Researcher: The target is a GNAT family acetyltransferase from Sharpea.

Target sequence: MRYYDSVILKDGRTCVIRNTKSTDAYHVLTAFHTMHAQTDYLLTYPEENTMSVKDEVLYINQKEQSPRDLQLCALIDDKIVGLAGINALGDRIKIKHRIELGICIEKDYWHLGIGTALMQACIKAARLASFQQMELEVVATNKQAIALYEKMGFKEYGRNQRGFITKDGVDQELILMALDLRL

Starting minibinder sequence: MLKFKNVNDAIRQLQELFDEYKREIKKLFKKKDFDDESEKQLDKLEEKFEKAKEELLKQVRENFDGEDLEILVKLIKDMFEELMEMIEYYRSKN

In silico complex, binder last:
Amino acid sequence: MRYYDSVILKDGRTCVIRNTKSTDAYHVLTAFHTMHAQTDYLLTYPEENTMSVKDEVLYINQKEQSPRDLQLCALIDDKIVGLAGINALGDRIKIKHRIELGICIEKDYWHLGIGTALMQACIKAARLASFQQMELEVVATNKQAIALYEKMGFKEYGRNQRGFITKDGVDQELILMALDLRL
Amino acid sequence: MLKFKNVNDAIRQLQELFDEYKREIKKLFKKKDFDDESEKQLDKLEEKFEKAKEELLKQVRENFDGEDLEILVKLIKDMFEELMEMIEYYRSKN
């Protein structure tokens, strides 16, 4: 899917929210790597993100052409400072109404309203594409992300006690949350 | 003239070139007053970009085929389309 909007952040700067383009591929990979290095709350460690820049170009082109999936970036002064994605769970009749959300923001740009802006864009796009439920997983100790998701209307429907195990062997419980897009 | 070892190297070098061209556009629009000299410099920059696009397309067509060529041709076309849109955006602000 394609998307474009801009918002004024809490500090007065303009943030562009748009779909990624193949011309962003190297910067998307770099930003994705940086964001995964800054936290233990994301699925992958940086060394596990092994996509080539060709793979990223192909991925971005596929998402841009998709009627059901969207990859977004948040830009300040042409720098990618946040990434978000919505991906249909599948095309089978019983699940085609469901879409999942992933979001990450560079640490120096937290607390500026970028997360809210990216989520609002994802929710808007998912509604326009006729999805009825948006889903996510969040590490239970990530209180700031949980608070943001609750503010957006997400509600917990389950927990996975061993959703992640860190490379240090620490269990991370995942909270399963969903948003009813019909409302 | 750029030399490309493989498709990933080509994409990386094209991204570096794209970043350089965006900086050239922004440098022209950092001036407080957009005058006749600014317009002439933009026309020269657009001519530079048209020539660079043609040279890059020729080079990738000579050195790549199949899916790699399709990826590089689309990337080059998208890159220069975005540069032209950026110029038009900055012109509309004057």
């Amino acid at each position: 899917m394609r998307y474009y909007d801009s918002v004024i952040l809490k500090d007065g700067r303009t943030c562009v929210i748009r779909n990624t383009k193949s011309t962003d591929a190297y910067h998307v990979l770099t930003a994705f790597h940086t964001m995964h290095a800054q936290t233990d709350y994301l699925l992958t460690y940086p060394e596990e993100n092994t996509m080539s820049v060709k793979d990223e170009v192909l991925y971005i082109n596929q998402k841009e052409q998709s009627p059901r999936d969207l990859q977004l970036c948040a830009l300040i002064d042409d720098k990618i400072v946040g990434l978000a994605g919505i991906n249909a769970l599948g095309d089978r009749i019983k699940i085609k109404h469901r879409i999942e959300l992933g979001i990450c923001i560079e640490k120096d740009y937290w607390h500026l309203g970028i997360g809210t802006a990216l989520m609002q864009a994802c929710i808007k796009a998912a509604r326009l594409a006729s999805f009825q439920q948006m889903e996510l997983e969040v590490v239970a100790t990530n209180k700031q992300a949980i608070a943001l998701y609750e503010k957006m209307g997400f509600k917990e429907y389950g927990r996975n006690q061993r959703g992640f195990i860190t490379k240090d062997g620490v269990d991370q419980e995942l909270i399963l949350m969903a948003l009813d897009l019909r409302l | 003239m750029l030399k490309f070892k493989n498709v990933n190297d080509a994409i990386r070098q094209l991204q570096e070139l794209f970043d350089e061209y965006k900086r050239e556009i922004k440098k022209l629009f950092k001036k407080k007053d957009f005058d006749d000299e600014s317009e002439k410099q933009l026309d020269k920059l657009e001519e530079k970009f048209e020539k660079a696009k043609e040279e890059l397309l020729k080079q990738v067509r000579e050195n790549f085929d199949g899916e790699d060529l399709e990826i590089l041709v689309k990337l080059i076309k998208d890159m220069f389309e975005e540069l032209m849109e950026m110029i038009e955006y900055y012109r509309s602000k004057n």

Modeller: All structures and outcomes here are computed predictions, and none is confirmed by experiment.

Researcher: What does I11Y+D19H do to the starting binder?

Modeller: Predicted affinity decreases sharply. In the binder's first helix, Ile11 rests against target Val53, Lys54 and Val57, while Asp19 hydrogen-bonds to target His27. The variant cannot be placed reliably on the target, so its contacts are unknown. Tyrosine may be too bulky for the isoleucine's place, or histidine may spoil the hydrogen bond. The starting design remains the incumbent, the best so far and the base for further mutations.

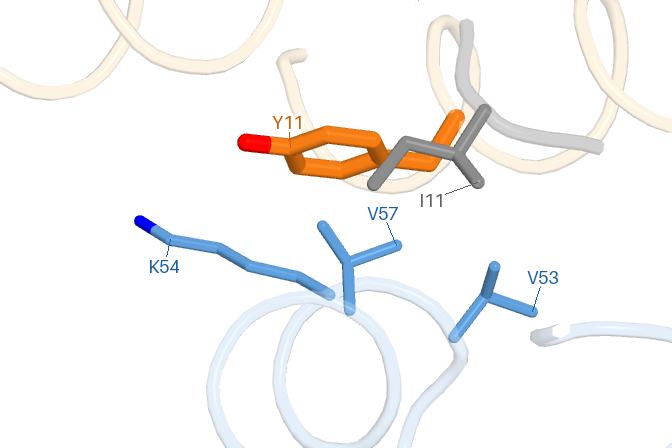
Close-up of I11Y with target Val53, Lys54 and Val57, showing the old side chain in gray, the new one in orange and target residues in blue. The close-ups each come from a single predicted structure, whose polar contacts are dashed; the discussion ignores those that don't recur across predictions.

Researcher: What about R12I?

Modeller: Predicted affinity increases. Binder Arg12, in the first helix, lies against target Tyr26. Isoleucine keeps that contact and also reaches target Val53. A compact hydrophobic side chain probably suits this aromatic and aliphatic surface better than a long charged one. R12I is carried forward in the new incumbent.

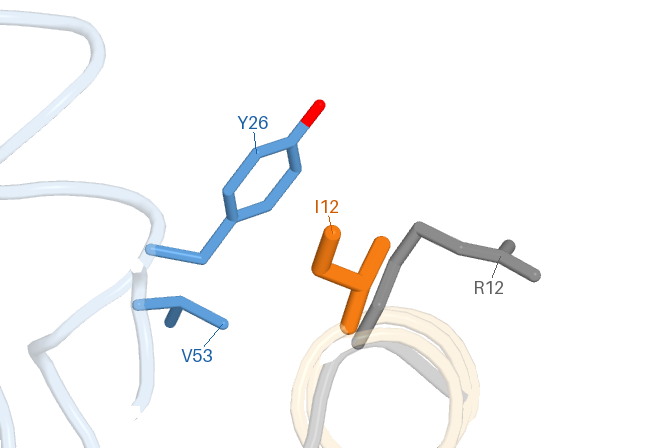
Close-up of R12I with target Tyr26 and Val53.

Researcher: How does Q15F+K26T fare?

Modeller: Predicted affinity is about the same, so neither mutation is kept. Binder Gln15, in the first helix, hydrogen-bonds to the backbone of target Thr23 and touches Tyr26 and His27. Phenylalanine gives up the bond and spreads along the target from Thr23 to His27. Further along the helix, Thr26 loses the salt bridge that Lys26 makes with target Asp78. Binder Ile11, Asp19 and Glu82 also lose some packing. Gains and losses may cancel, or each may matter little.

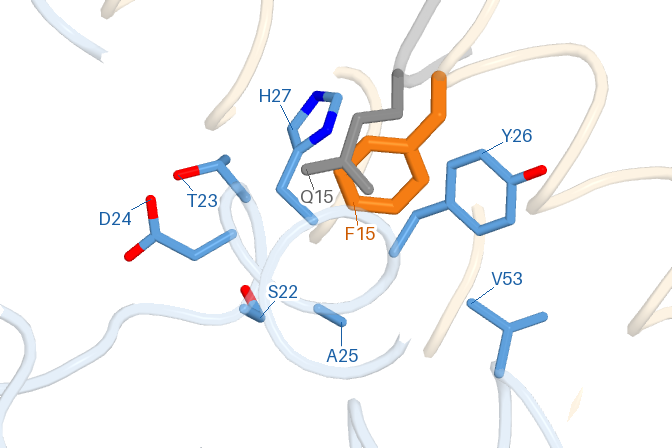
Close-up of Q15F with target residues Ser22 through His27 and Val53.

Researcher: And I71T?

Modeller: The predicted effect is neutral. Ile71, in the binder's third helix, contacts target Lys54 and Leu58. Threonine meets target Val57 instead, and binder Glu67 gains packing against target Lys54. That rearrangement may make up for the smaller, more polar side chain. The incumbent keeps Ile71.

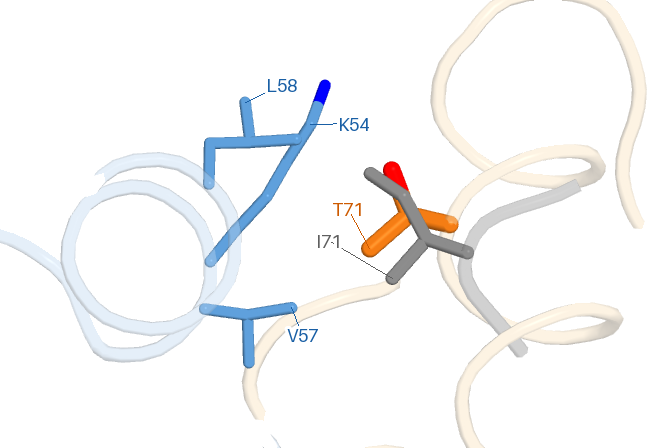
Close-up of I71T with target Lys54, Val57 and Leu58.

Researcher: What happens with N8D+Q15I?

Modeller: The predicted effect is positive. In the binder's first helix, Asp8 does what Asn8 does, touching target Val53 and hydrogen-bonding to the backbone of Lys54. Binder Ile15 trades glutamine's backbone hydrogen bond and its contact with target His27 for packing against Thr23 and Ala25, while keeping Tyr26. Binder Asp19 also stops packing against target His27.

A branched hydrophobic residue may fit this patch well, and aspartate may accept the backbone hydrogen bond more strongly, but neither mutation can be credited alone. Both join R12I in the incumbent.

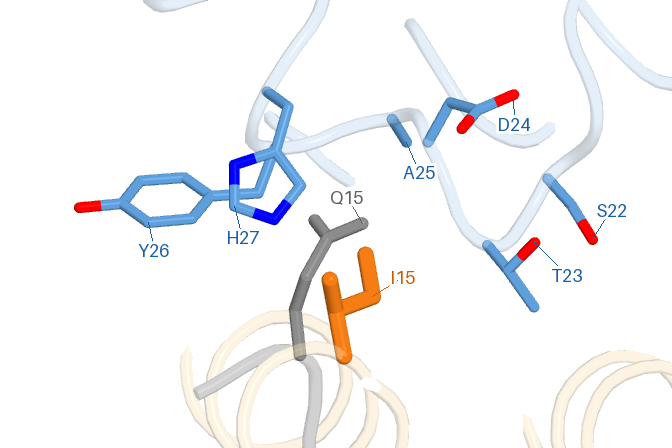
Close-up of Q15I with target residues Ser22 through His27.

Researcher: What does Q41E do?

Modeller: It leaves predicted affinity essentially unchanged. Position 41 is in the binder's second helix, where neither glutamine nor glutamate makes lasting contact with the target, so the added charge presumably has no partner there. The mutation is dropped.

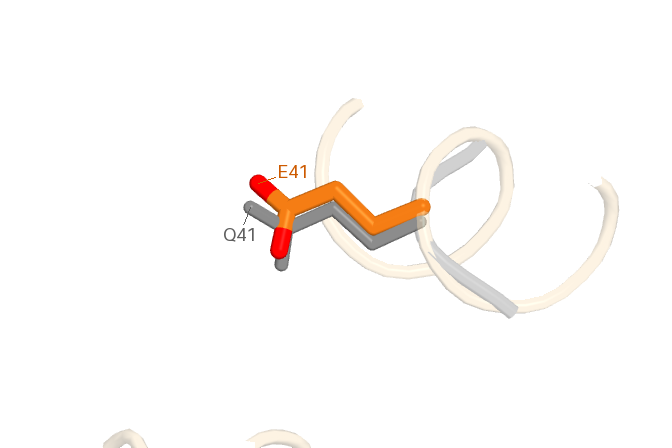
Close-up of Q41E, with no target residue near enough to draw.

Researcher: How about E16F+E82D?

Modeller: Predicted affinity holds level. Binder Glu16, in the first helix, only grazes target Tyr26, whereas phenylalanine settles against it. In the third helix, Glu82 forms a salt bridge with target Lys21 and both touches and hydrogen-bonds to Thr23. The shorter aspartate retains only the salt bridge. The aromatic contact might offset that loss, though the pair cannot show it. The incumbent stands.

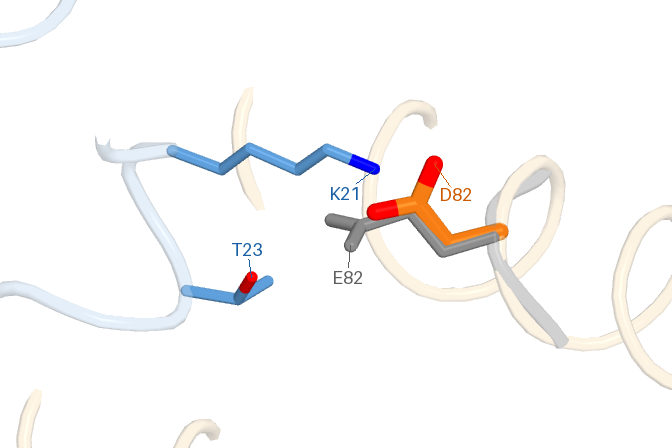
Close-up of E82D with target Lys21 and Thr23.

Researcher: What comes of L75R?

Modeller: The predicted effect is strongly negative. Leu75, in the binder's third helix, sits against target Ser22 and Thr23, and with arginine there is no dependable model of the complex. This mutation comes alone, so the loss belongs to it. A long charged side chain is probably hard to accommodate where leucine lies close to the target. Leu75 stays.

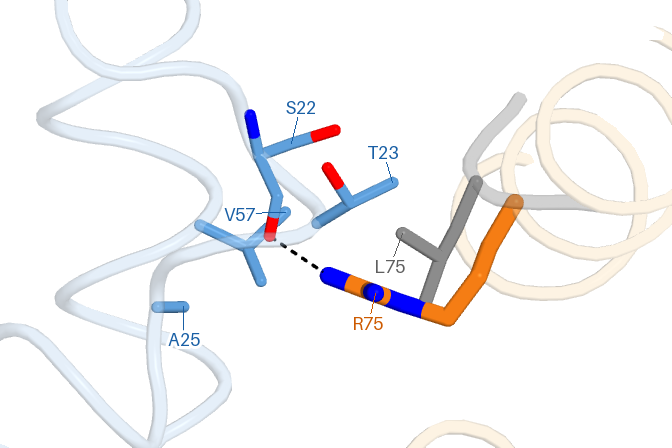
Close-up of L75R with target Ser22, Thr23, Ala25 and Val57.

Researcher: And V7I+K22Q?

Modeller: There is no appreciable change in predicted affinity. Both sites are in the binder's first helix. Ile7 leans on target Lys54 just as valine does, so its extra carbon finds no new partner. Neither lysine nor glutamine at position 22 engages the target consistently. The pair is not retained.

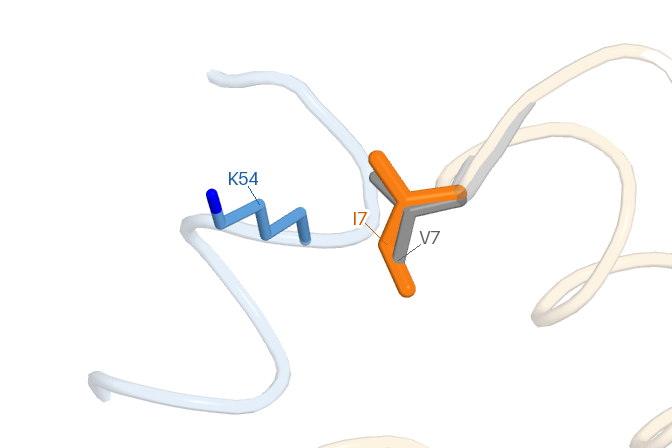
Close-up of V7I with target Lys54.

Researcher: What is the effect of K26R?

Modeller: The predicted effect is neutral. Binder Arg26 preserves lysine's salt bridge with Asp78, in a target loop, and adds packing against it. Binder Lys22 now pairs with that aspartate too. These additions bring no evident benefit, perhaps because water competes for such charged groups. The incumbent keeps Lys26.

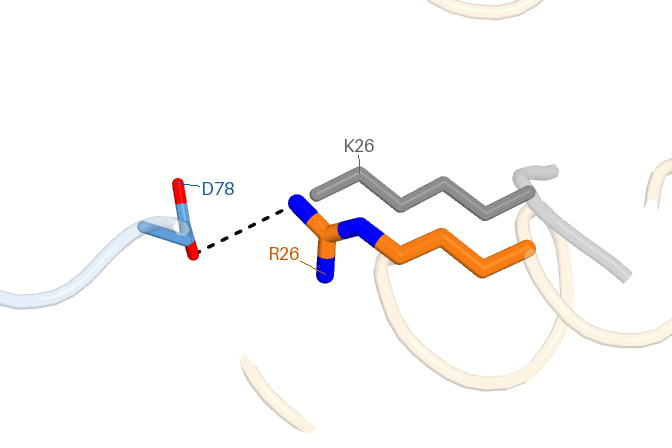
Close-up of K26R with target Asp78.

Researcher: How does I11Y+K26N turn out?

Modeller: Predicted affinity decreases greatly, and the variant is set aside. Binder Tyr11 still touches target Val53 and Val57, but it exchanges Lys54 for Ala25 and hydrogen-bonds to the backbone of Ser22, Thr23, Ala25 and Tyr26. Binder Asn26 loses the salt bridge with target Asp78. The third helix gains some contacts, yet binder Ile12 loses target Tyr26 and Val53, and binder Asp8 also loses Val53.

Both variants containing I11Y fare very poorly, while the same salt bridge disappears without net cost in Q15F+K26T. That points to tyrosine displacing its neighbours' packing, although I11Y never appears alone. New hydrogen bonds need not make a better interface.

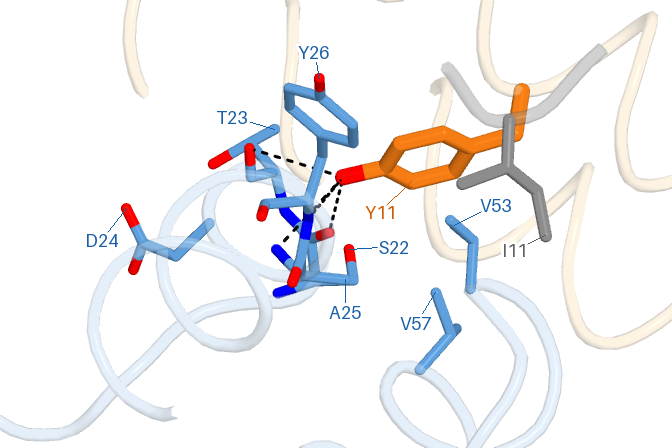
Close-up of I11Y with target residues Ser22 through Tyr26, Val53 and Val57.

Researcher: What about K53A?

Modeller: Predicted affinity stays about where it is. Binder Lys53 is in the second helix and has no persistent target contact, nor does alanine. Binder Glu82 loses its packing against target Thr23, apparently at little cost. The incumbent is unchanged.

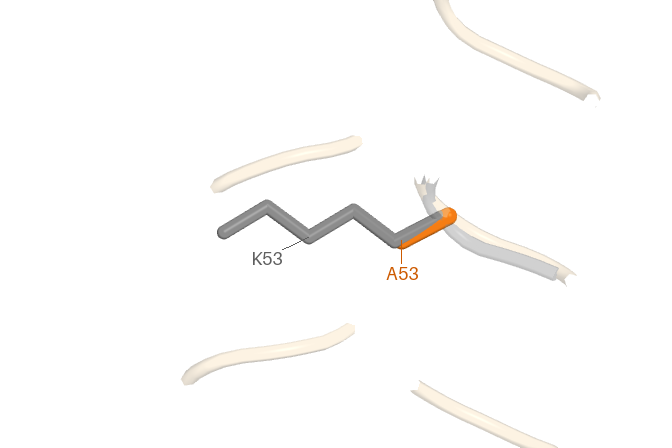
Close-up of K53A, with no target residue close enough to show.

Researcher: What does D8E+I15M give?

Modeller: It gives a large decrease in predicted affinity. Binder Glu8 keeps aspartate's contacts and adds packing against target Ser52 and Lys54, with hydrogen bonds to Ser52 and the Val53 backbone. Binder Met15 meets target Thr23, Ala25 and Tyr26, as isoleucine does, while binder Val7 loses target Lys54. These contacts do not explain so large a drop. Both new side chains are longer and more flexible, which might make them costlier to hold in place. Asp8 and Ile15 remain.

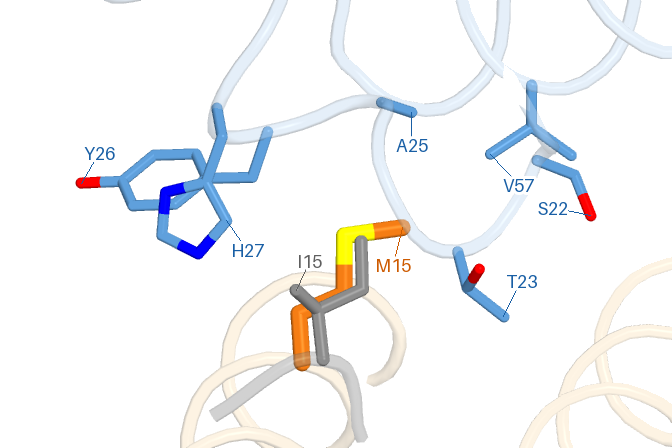
Close-up of I15M with target residues including Thr23, Ala25 and Tyr26.

Researcher: And I15Y+L75E?

Modeller: The predicted effect is negative, and large. Binder Tyr15 retains isoleucine's partners and adds a hydrogen bond to the backbone of target Ser22. Binder Glu75 keeps leucine's contact with target Ser22 and hydrogen-bonds to it, but swaps Thr23 for Val57. Binder Asp8 gains hydrogen bonds to target Ser52 and the Val53 backbone while losing its packing against Val53.

Partly burying a charge at position 75 is a plausible cause, consistent with L75R, but the tyrosine may contribute. Neither mutation is kept.

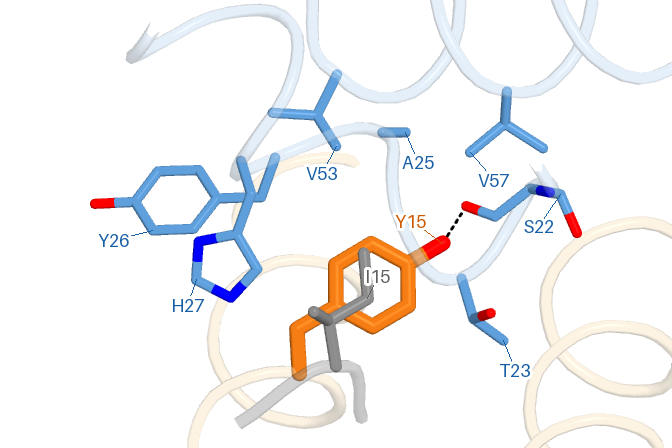
Close-up of I15Y with target residues including Ser22, Thr23, Ala25 and Tyr26.

Researcher: How does D36E fare?

Modeller: Predicted affinity is effectively unaltered. Neither aspartate nor glutamate at this site in the binder's second helix holds a contact with the target, and the charge is the same. The incumbent keeps Asp36.

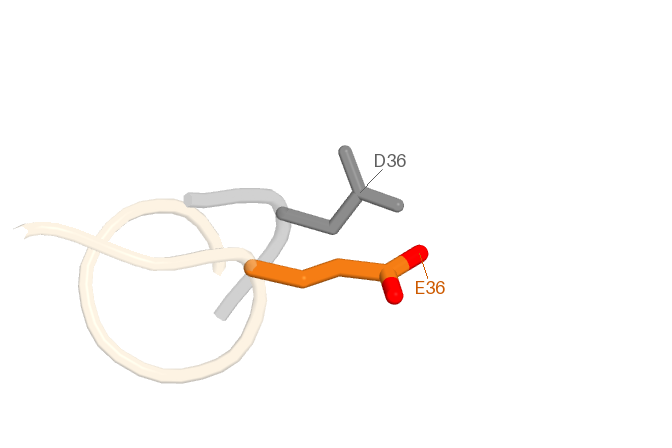
Close-up of D36E, with no target residue within drawing range.

Researcher: Which design comes out best overall?

Modeller: The incumbent carrying N8D+R12I+Q15I does. Its predicted affinity is far above that of the starting binder, and its interface is modelled with confidence.

Final sequence: MLKFKNVDDAIIQLIELFDEYKREIKKLFKKKDFDDESEKQLDKLEEKFEKAKEELLKQVRENFDGEDLEILVKLIKDMFEELMEMIEYYRSKN

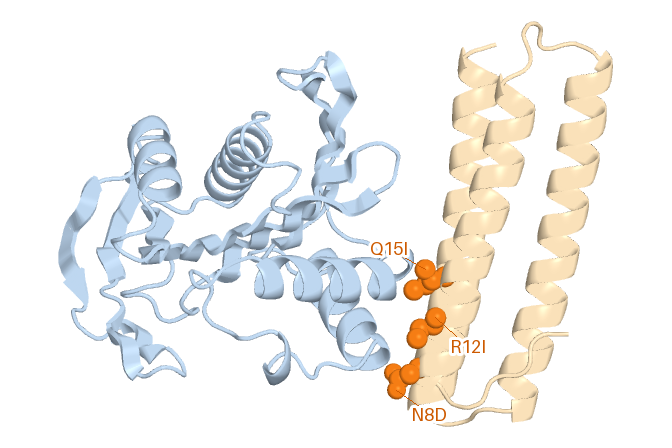
The whole final complex, with the target in pale blue, the binder in pale orange and the side chains changed by N8D+R12I+Q15I as orange spheres.

Researcher: What does this target want from a binder?

Modeller: The predictions favor compact hydrophobic side chains facing the target stretches from Ser22 to Tyr26 and from Val53 to Leu58. The binder's first helix supplies Ile11, Ile12 and Ile15, flanked by Val7 and Phe18, and its third supplies Leu75 and Ile71, where threonine is also tolerated. The clearest evidence is for Ile12 and Leu75, since mutations at those positions come alone.

Around that core, the favored design has polar partners: Asp8 for the backbone of target Lys54, Glu67 and Asp68 for that lysine's charge, Asp19 for target His27, and Glu82 for target Lys21 and Thr23. The salt bridge from binder position 26 seems less important, and the second-helix mutations make little difference.

The predictions argue against a charge at binder position 75, tyrosine at 11, and lengthening 8 and 15 together to glutamate and methionine. They favor preserving the close hydrophobic fit over adding hydrogen bonds at its expense.